The target was a DNA binding protein from Omegavirus.

Target sequence: MPGIEPVPGTQSKLESKGTGTMDITALISTASEGLAWLEENADTAELDALRTRRGEARAAAHRAFVHANDDEDFNRAYDLLIAIDRY

Starting antibody Fv, numbered sequentially along each chain: VH: EVQLVQSGAEVKKPGESLKISCKGSGYKLTDDVLGWVRQMPGKGLEWMGDIIPETSGTTYSEKFKVQVTISADKSISTAYLQWSSLKASDTAMYYCARIMRDSGSRSIKVYDYWGQGTLVTVSS VL: DIVMTQTPLSLSVTPGQPASISCRSSQSLVDSGGKIVLHWYLQKPGQSPQLLIYKNSNRFSGVPDRFSGSGSGTDFTLKISRVEAEDVGVYYCSQSIQNPWTFGQGTKVEIK

Predicted starting complex, target first:
């Protein structure tokens, strides 16, 4: 199972990067769920909730974009970033 | 026709700030990912990072993360590379380059078009 | 970081003769979709890099068919079947499977 970047318990000098194996599928799912929530709730949600959910979705999509394991995930993450940014 | 036009050569002293630019044309900016690549005199190519101008989402090589700032102004289709305090070791050619798009408008993680380069010389 | 190692670093070729450049990566460049994320660029004297071959074996638009790329996992080769004067410059292999993207040290090709 891939891990989520950046995750380990202690950031060591040896790790100038990062986390263990990145779960790109999970990151894309998190971003997609966040986008769906934004599509349903952006007009009615409280401002703090909107900012939090958008930020979480954007962060997940950006990590997936940076660490995508193939072109499919790269393009999916890119499309999510553009869509989330509209909110 | 896709073009990336970079700002002109710079001669600077250590400690000075600098912001160089890369203006894109001939393609839809909202589909854009622009990278910055350094080439030190007589040396090879080094990836510095990239940006999505539409979102300002920025990724850095760890080597360059604290040395430079990558930014963009999507309203004028322009990306920037910036130093707050130049060092002599920053003397290099700097290229911007664009992520390739295939016939289906999908991105391929490779640079197809490159700017002409901006030579930055930092000396006492 | 994935280290990309090119050999030779310099190559002098008689016009019309073949040339071959090797690139070796410190890790597999096969992505989860089975694609090889290895590219070749040419930097002609005084010019910006230009894309030649992407994803191991695909010629970029306008690149002559005398250029071909091949290889597997960690070992890759760029071949020029008949070197012409316009082919002089420095050839770089590059990976983009993970950040940071990295380049080989370059192979300078000259005409003798």
């Amino acid at each position: 199972m891939p891990g989520i970047e950046p995750v380990p318990g202690t950031q060591s000098k040896l790790e100038s990067k990062g986390t263990g194996t990145m779960d790109i599928t999970a990151l894309i799912s998190t971003a997609s769920e966040g986008l769906a929530w934004l599509e349903e709730n952006a007009d009615t949600a409280e401002l703090d909730a909107l900012r939090t959910r958008r930020g979480e979705a954007r962060a997940a999509a950006h990590r997936a974009f940076v660490h995508a394991n193939d072109d499919e995930d790269f393009n999916r993450a890119y499309d999510l970033l553009i869509a989330i940014d509209r909110y | 026709e896709v073009q990336l036009v970079q700002s002109g050569a710079e001669v600077k002293k250590p400690g000075e700030s600098l912001k160089i630019s890369c203006k894109g044309s001939g393609y839809k900016l909202t589909d854009d990912v622009l990278g910055w690549v350094r080439q030190m005199p007589g040396k090879g190519l080094e990836w510095m990072g990239d940006i999505i101008p539409e979102t300002s989402g920025t990724t850095y090589s760890e080597k360059f993360k604290v040395q430079v700032t990558i930014s963009a102004d999507k309203s004028i289709s322009t990306a920037y590379l910036q130093w707050s305090s130049l060092k002599a070791s920053d003397t290099a050619m700097y290229y911007c380059a664009r992520i390739m798009r295939d016939s289906g408008s999908r991105s391929i993680k490779v640079y197809d078009y490159w700017g002409q380069g901006t030579l930055v010389t930092v000396s006492s | 970081d994935i280290v990309m190692t090119q050999t030779p670093l310099s190559l002098s070729v008689t016009p019309g003769q073949p040339a071959s450049i090797s690139c070796r990566s410190s890790q597999s460049l096969v992505d989860s979709g089975g694609k090889i994320v290895l590219h070749w660029y040419l930097q002609k004297p005084g010019q910006s890099p230009q894309l030649l071959i992407y994803k191991n074996s695909n010629r970029f638009s306008g690149v002559p068919d005398r250029f071909s790329g091949s290889g597997s996992g960690t070992d890759f080769t760029l071949k020029i079947s008949r070197v012409e004067a316009e082919d002089v410059g420095v050839y770089y292999c590059s990976q983009s499977i993970q950040n940071p993207w990295t380049f080989g040290q370059g192979t300078k090709v000259e005409i003798k």

All structures and outcomes here came from computed predictions, and no affinity was measured.

## Mutant 1: CDR-H2

VH p.Glu54Ala was predicted to be beneficial relative to the starting design. Glutamate had rested against target Ile82, whereas alanine only grazed Ile82 and Asp85. Removing a negative charge from beside a hydrophobic residue and an acidic one may have outweighed the lost packing. This mutant became the template, the best design so far and the base for further edits.

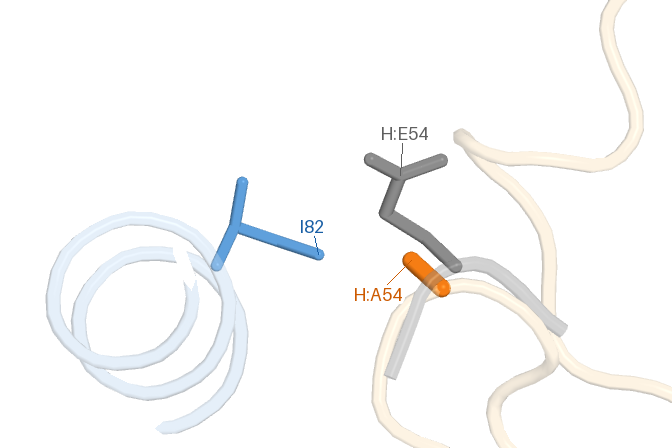
VH p.Glu54Ala beside target Ile82, with the old side chain in gray, the new one in orange and the target in blue. Throughout, dashed lines are the polar contacts of just the one model drawn; the description keeps to bonds found in a majority of the models.

## Mutant 2: CDR-H1

VH p.Asp31Leu was predicted to be neutral. Aspartate had brushed target Tyr78, and leucine found no lasting partner for its hydrophobic surface. Elsewhere, VL Asn99 lost its hydrogen bond to the backbone of target Val66. The template stayed unchanged.

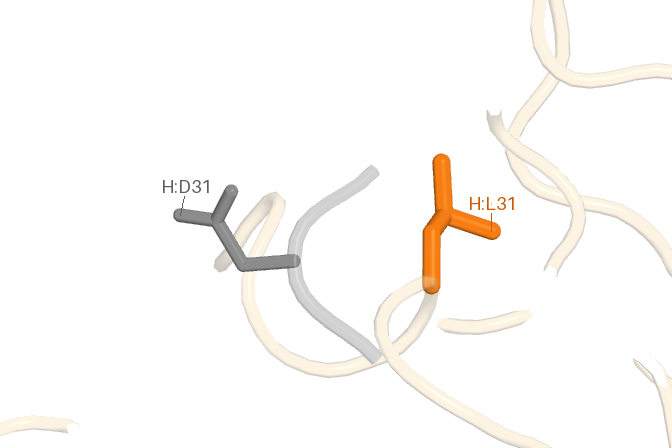
VH p.Asp31Leu, with the old binder overlaid on the new pose and no target residue near enough to draw.

## Mutant 3: CDR-H2 and CDR-L3

VH p.Gly57Ala + VL p.Asn99Tyr was computed to be strongly favorable. Glycine had only skimmed target Arg58 and His62, while alanine settled against His62. At VL position 99, a hydrogen bond to the backbone of target Val66 gave way to tyrosine packing against that residue. VH Lys109 gained a hydrogen bond to the backbone of target Asn69, and the VH Thr58 backbone lost its bond to target His62.

Closer packing along this helix plausibly explained the gain, though neither edit was tested alone. Both entered the template.

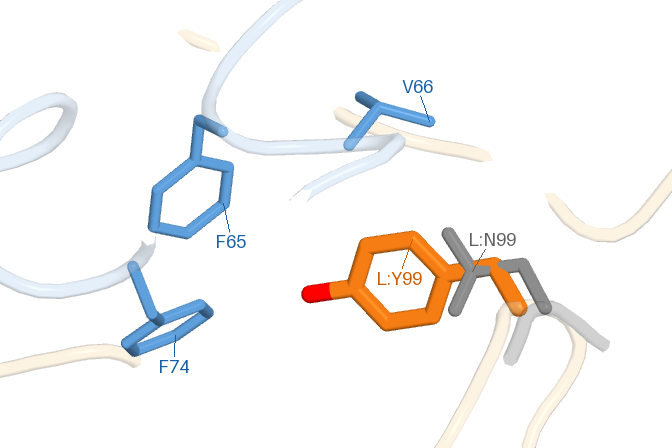
VL p.Asn99Tyr with target Phe65, Val66 and Phe74.

## Mutant 4: CDR-H1 and CDR-H3

VH p.Thr30Val + VH p.Arg101Phe was expected to hurt badly. The threonine backbone had hydrogen-bonded to target Tyr78, which valine scarcely reached. Arginine had lightly touched the same tyrosine, but phenylalanine made no stable contact. The pose shifted, VH Thr59 came away from target Val66, and VH Lys109 and VL Ser32 lost hydrogen bonds to target Asn69. One or both polar residues may have helped position the loops. Both edits were dropped.

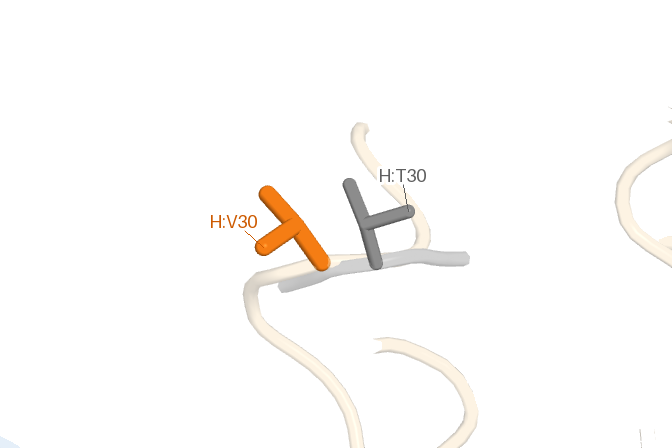
VH p.Thr30Val, with the old binder overlaid on the new pose and no target residue within drawing range.

## Mutant 5: CDR-H2

VH p.Ala54Tyr was expected to make little difference. Tyrosine lay against target Ile82, where alanine had made only glancing contact. Similar results for small and large uncharged residues suggested that shedding glutamate mattered more than filling this space. The template kept alanine.

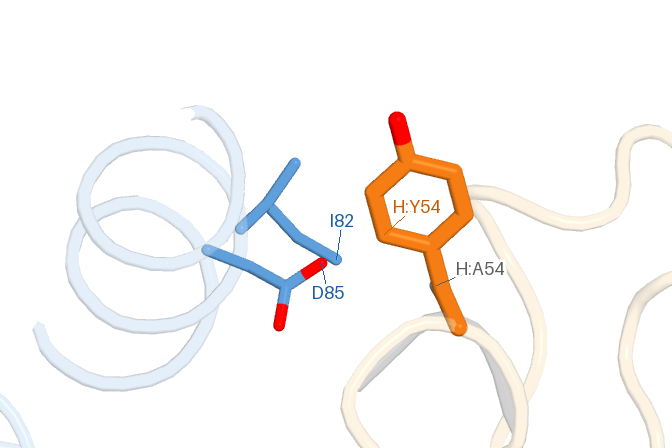
VH p.Ala54Tyr with target Ile82 and Asp85.

## Mutant 6: CDR-L3

VL p.Ile97Trp was computed to be neutral. Isoleucine had skirted Ala68 and Asn69 in the target's loop. Tryptophan leaned on Asn69, but VL Ser32 lost its hydrogen bonds to that residue, so the changes may have cancelled. The edit was not retained.

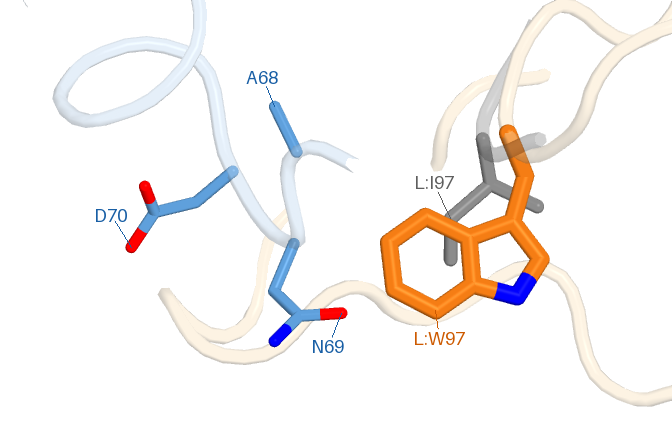
VL p.Ile97Trp with target Ala68, Asn69 and Asp70.

## Mutant 7: CDR-H1 and CDR-H2

VH p.Asp31Ile + VH p.Thr55Trp was predicted to be strongly deleterious. The two positions kept their backbone hydrogen bonds, to target Tyr78 and Arg58 respectively. Threonine had sat against target Leu81, Ile82 and Asp85; tryptophan gave up Ile82 and spread onto Arg58 and His62. VH Lys109 lost its bond to the backbone of target Asn69, although VL Ser32 gained one, and VL Asp31 came near the similarly charged target Asp71.

The bulky ring may have fitted poorly despite its wider reach, but this pair alone could not show which edit was responsible. Neither was kept.

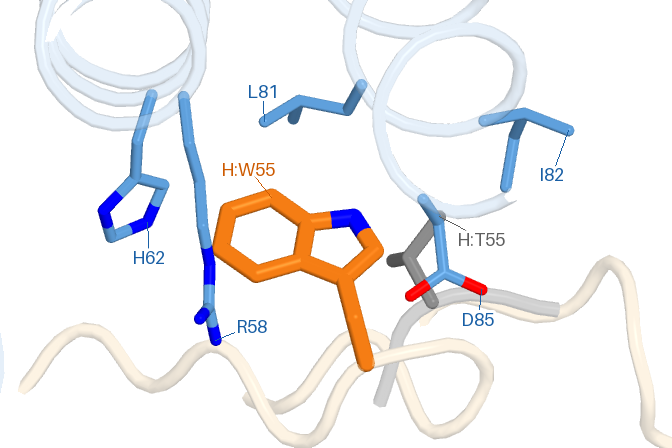
VH p.Thr55Trp with target Arg58, His62, Leu81, Ile82 and Asp85.

## Mutant 8: CDR-H3

For VH p.Ser107Thr, the predicted effect was neutral. Like serine, threonine contacted target Phe74 and bonded through its backbone to Asn75, and it added a side-chain hydrogen bond to Asn75. VH Arg101 gained a hydrogen bond to target Tyr78, while VL Asp31 approached target Asp71. The new bonds may have done little more than replace bonds to water. Serine stayed in the template.

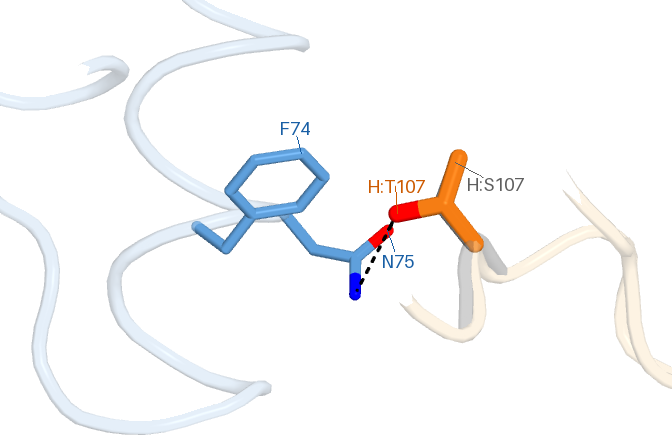
VH p.Ser107Thr with target Phe74 and Asn75, the old binder overlaid on the new pose.

## Mutant 9: CDR-H3

VH p.Ser107Leu was expected to help. Leucine preserved serine's contact with target Phe74 and its backbone bond to Asn75, and also reached Tyr78. Covering both aromatic rings with a longer hydrophobic side chain was the likely advantage. VH Arg106 gained a salt bridge with target Glu72, and VH Arg101 bonded to target Tyr78, as it also had in the neutral threonine mutant. Leucine joined the template.

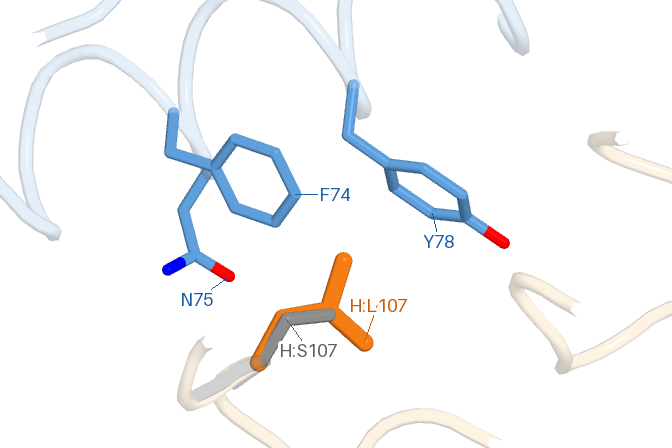
VH p.Ser107Leu with target Phe74, Asn75 and Tyr78, the old binder overlaid on the new pose.

## Mutant 10: CDR-H3 and CDR-L3

VH p.Leu107Ser + VL p.Tyr99His was computed to be unfavorable. Serine gave up leucine's contact with target Tyr78, and the VH Arg101 hydrogen bond and VH Arg106 salt bridge disappeared. Histidine stayed against target Val66, as tyrosine had, and added a hydrogen bond to its backbone. Reversing the previous gain could have been enough to explain the result, leaving histidine's effect uncertain. The template was retained.

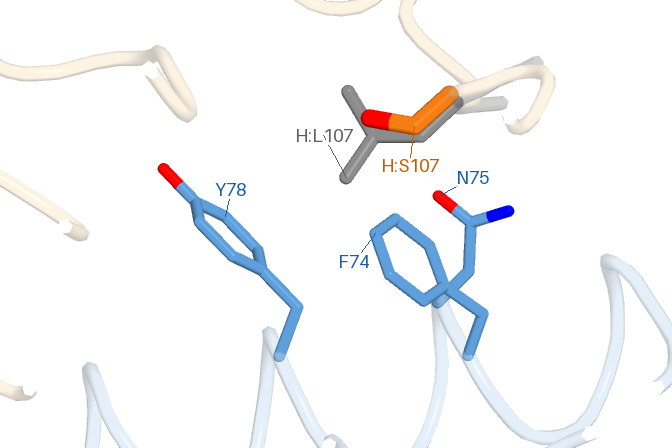
VH p.Leu107Ser with target Phe74, Asn75 and Tyr78.

## Mutant 11: CDR-H3

VH p.Ile99Val was expected neither to help nor to hurt. Isoleucine had reached target Phe74, whereas the shorter valine made no persistent contact. The salt bridge from VH Arg106 to target Glu72 also lapsed, so neither interaction appeared essential. The template kept isoleucine.

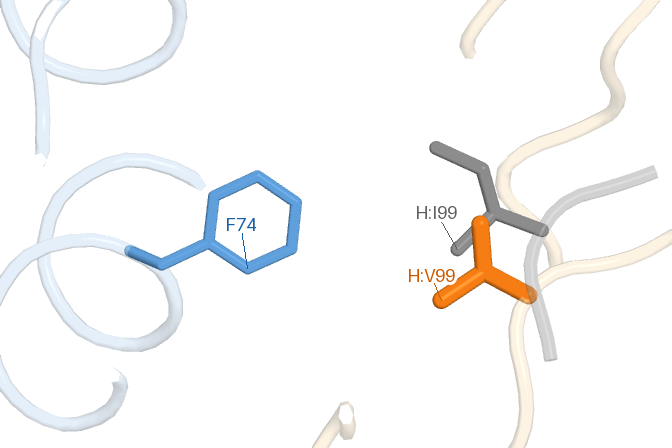
VH p.Ile99Val with target Phe74.

## Mutant 12: CDR-H3 and CDR-L1

VH p.Leu107Val + VL p.Asp31Glu was predicted to be deleterious. Valine held on to target Phe74 and Asn75 but fell short of Tyr78. Glutamate remained against target Asp70 and near the negative Asp71, while losing aspartate's contact with Asn69. VH Lys109 lost its bonds to the backbone of target Ala68 and Asn69, VL Ser32 rearranged its bonding to Asn69, and VH Lys74 gained a salt bridge with target Asp85.

Shorter reach at VH position 107 again fitted the outcome, although the VL edit could have contributed. Neither was carried forward.

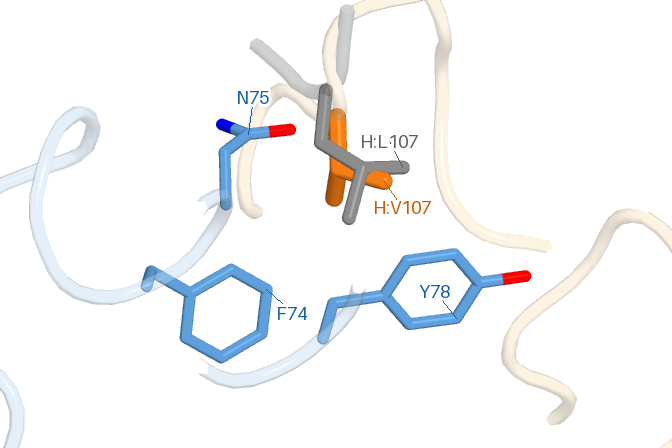
VH p.Leu107Val with target Phe74, Asn75 and Tyr78.

## Mutant 13: CDR-H1

On its own, VH p.Asp31Ile was computed to be neutral. A faint contact with target Tyr78 became a hydrogen bond from the isoleucine backbone. VH Lys74 paired with target Asp85, while VH Arg106 parted from target Glu72. This tolerance pointed to VH Trp55 as the likelier problem in mutant 7, although that mutant had an earlier template. Aspartate was kept.

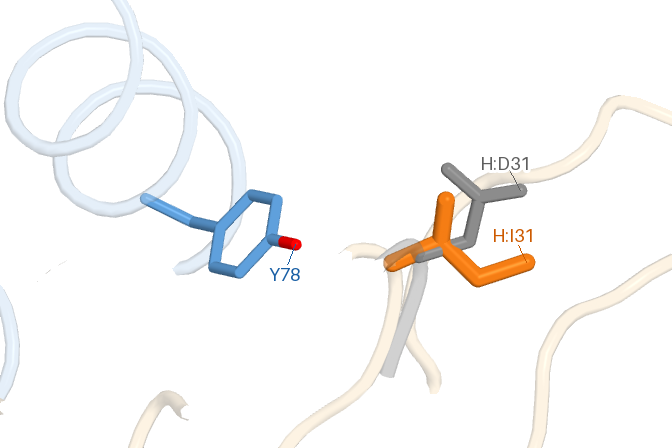
VH p.Asp31Ile with target Tyr78.

## Mutant 14: CDR-L2

VL p.Lys55Ser was predicted to have little effect. Lysine's salt bridge with target Asp71 vanished, and serine formed nothing lasting in its place. VH Lys109 also lost its bonds to the target's loop backbone, while VL Ser32 changed its bonding to target Asn69 and VH Lys74 paired with target Asp85. The lost interactions may have been worth little or been offset by the new ones. The template did not change.

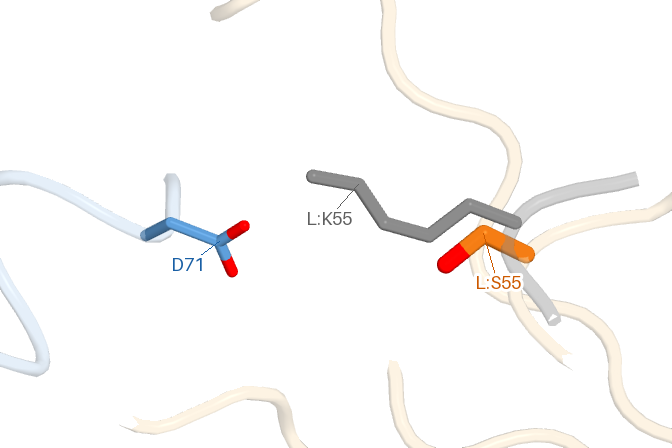
VL p.Lys55Ser with target Asp71.

## Mutant 15: CDR-L1 and CDR-L3

VL p.Gly33Leu + VL p.Tyr99Lys was predicted to be neutral. Glycine had hardly met target Asp70, whereas leucine rested on Asp70 and Glu72. Lysine maintained tyrosine's contact with target Val66, perhaps through its hydrocarbon stem. VH Leu107 gained packing against target Asn75, as did VL Ile97 against target Asn69. An aromatic ring thus seemed optional at VL position 99, unless the new leucine masked a loss. Neither edit was adopted.

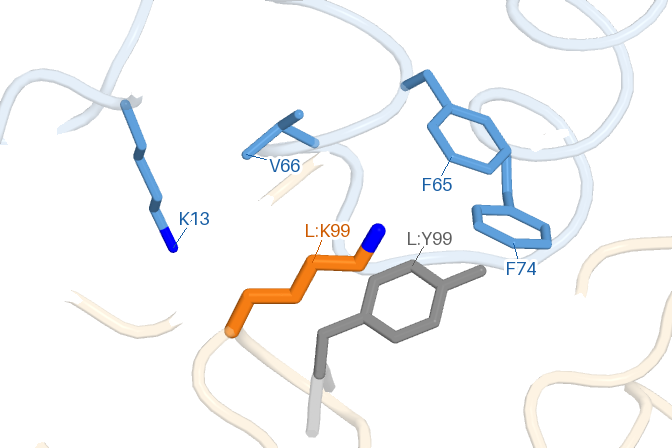
VL p.Tyr99Lys with target Lys13, Phe65, Val66 and Phe74.

## The resulting design

The best design was mutant 9, carrying VH p.Glu54Ala + VH p.Gly57Ala + VH p.Ser107Leu + VL p.Asn99Tyr. It was computed to be far more favorable than the start, and its interface was predicted with confidence.

Final sequence: VH: EVQLVQSGAEVKKPGESLKISCKGSGYKLTDDVLGWVRQMPGKGLEWMGDIIPATSATTYSEKFKVQVTISADKSISTAYLQWSSLKASDTAMYYCARIMRDSGSRLIKVYDYWGQGTLVTVSS VL: DIVMTQTPLSLSVTPGQPASISCRSSQSLVDSGGKIVLHWYLQKPGQSPQLLIYKNSNRFSGVPDRFSGSGSGTDFTLKISRVEAEDVGVYYCSQSIQYPWTFGQGTKVEIK

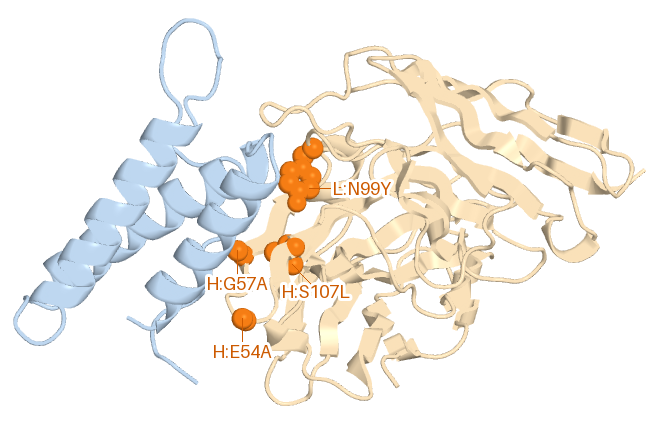
The whole final complex, with the target in pale blue, the binder in pale orange and side chains that differ from the start as orange spheres.

## What the predictions favored

The modelled interface centered on the target's helical aromatic residues. VH Val33 and Ile52 covered target Phe65 and Tyr78, while VH Ile99, Leu107 and Lys109 met target Phe74. At VH position 107, the predictions favored a hydrophobic side chain long enough to span target Phe74 and Tyr78, as leucine did and serine, threonine and valine did not.

They also favored an uncharged residue at VH position 54, and alanine at VH position 57 combined with a VL position 99 side chain, such as tyrosine, that could lie against target Val66. Compact threonine suited VH position 55, beside target Ile82 and Asp85. VL Asp31, Ser32 and Lys55 formed a polar rim along target Asn69 to Asp71, where extra packing brought no net gain and the salt bridge was dispensable.

The predictions argued against glutamate at VH position 54, a shorter side chain at VH position 107, replacing VH Thr30 and Arg101 together with hydrophobic residues, and probably tryptophan at VH position 55.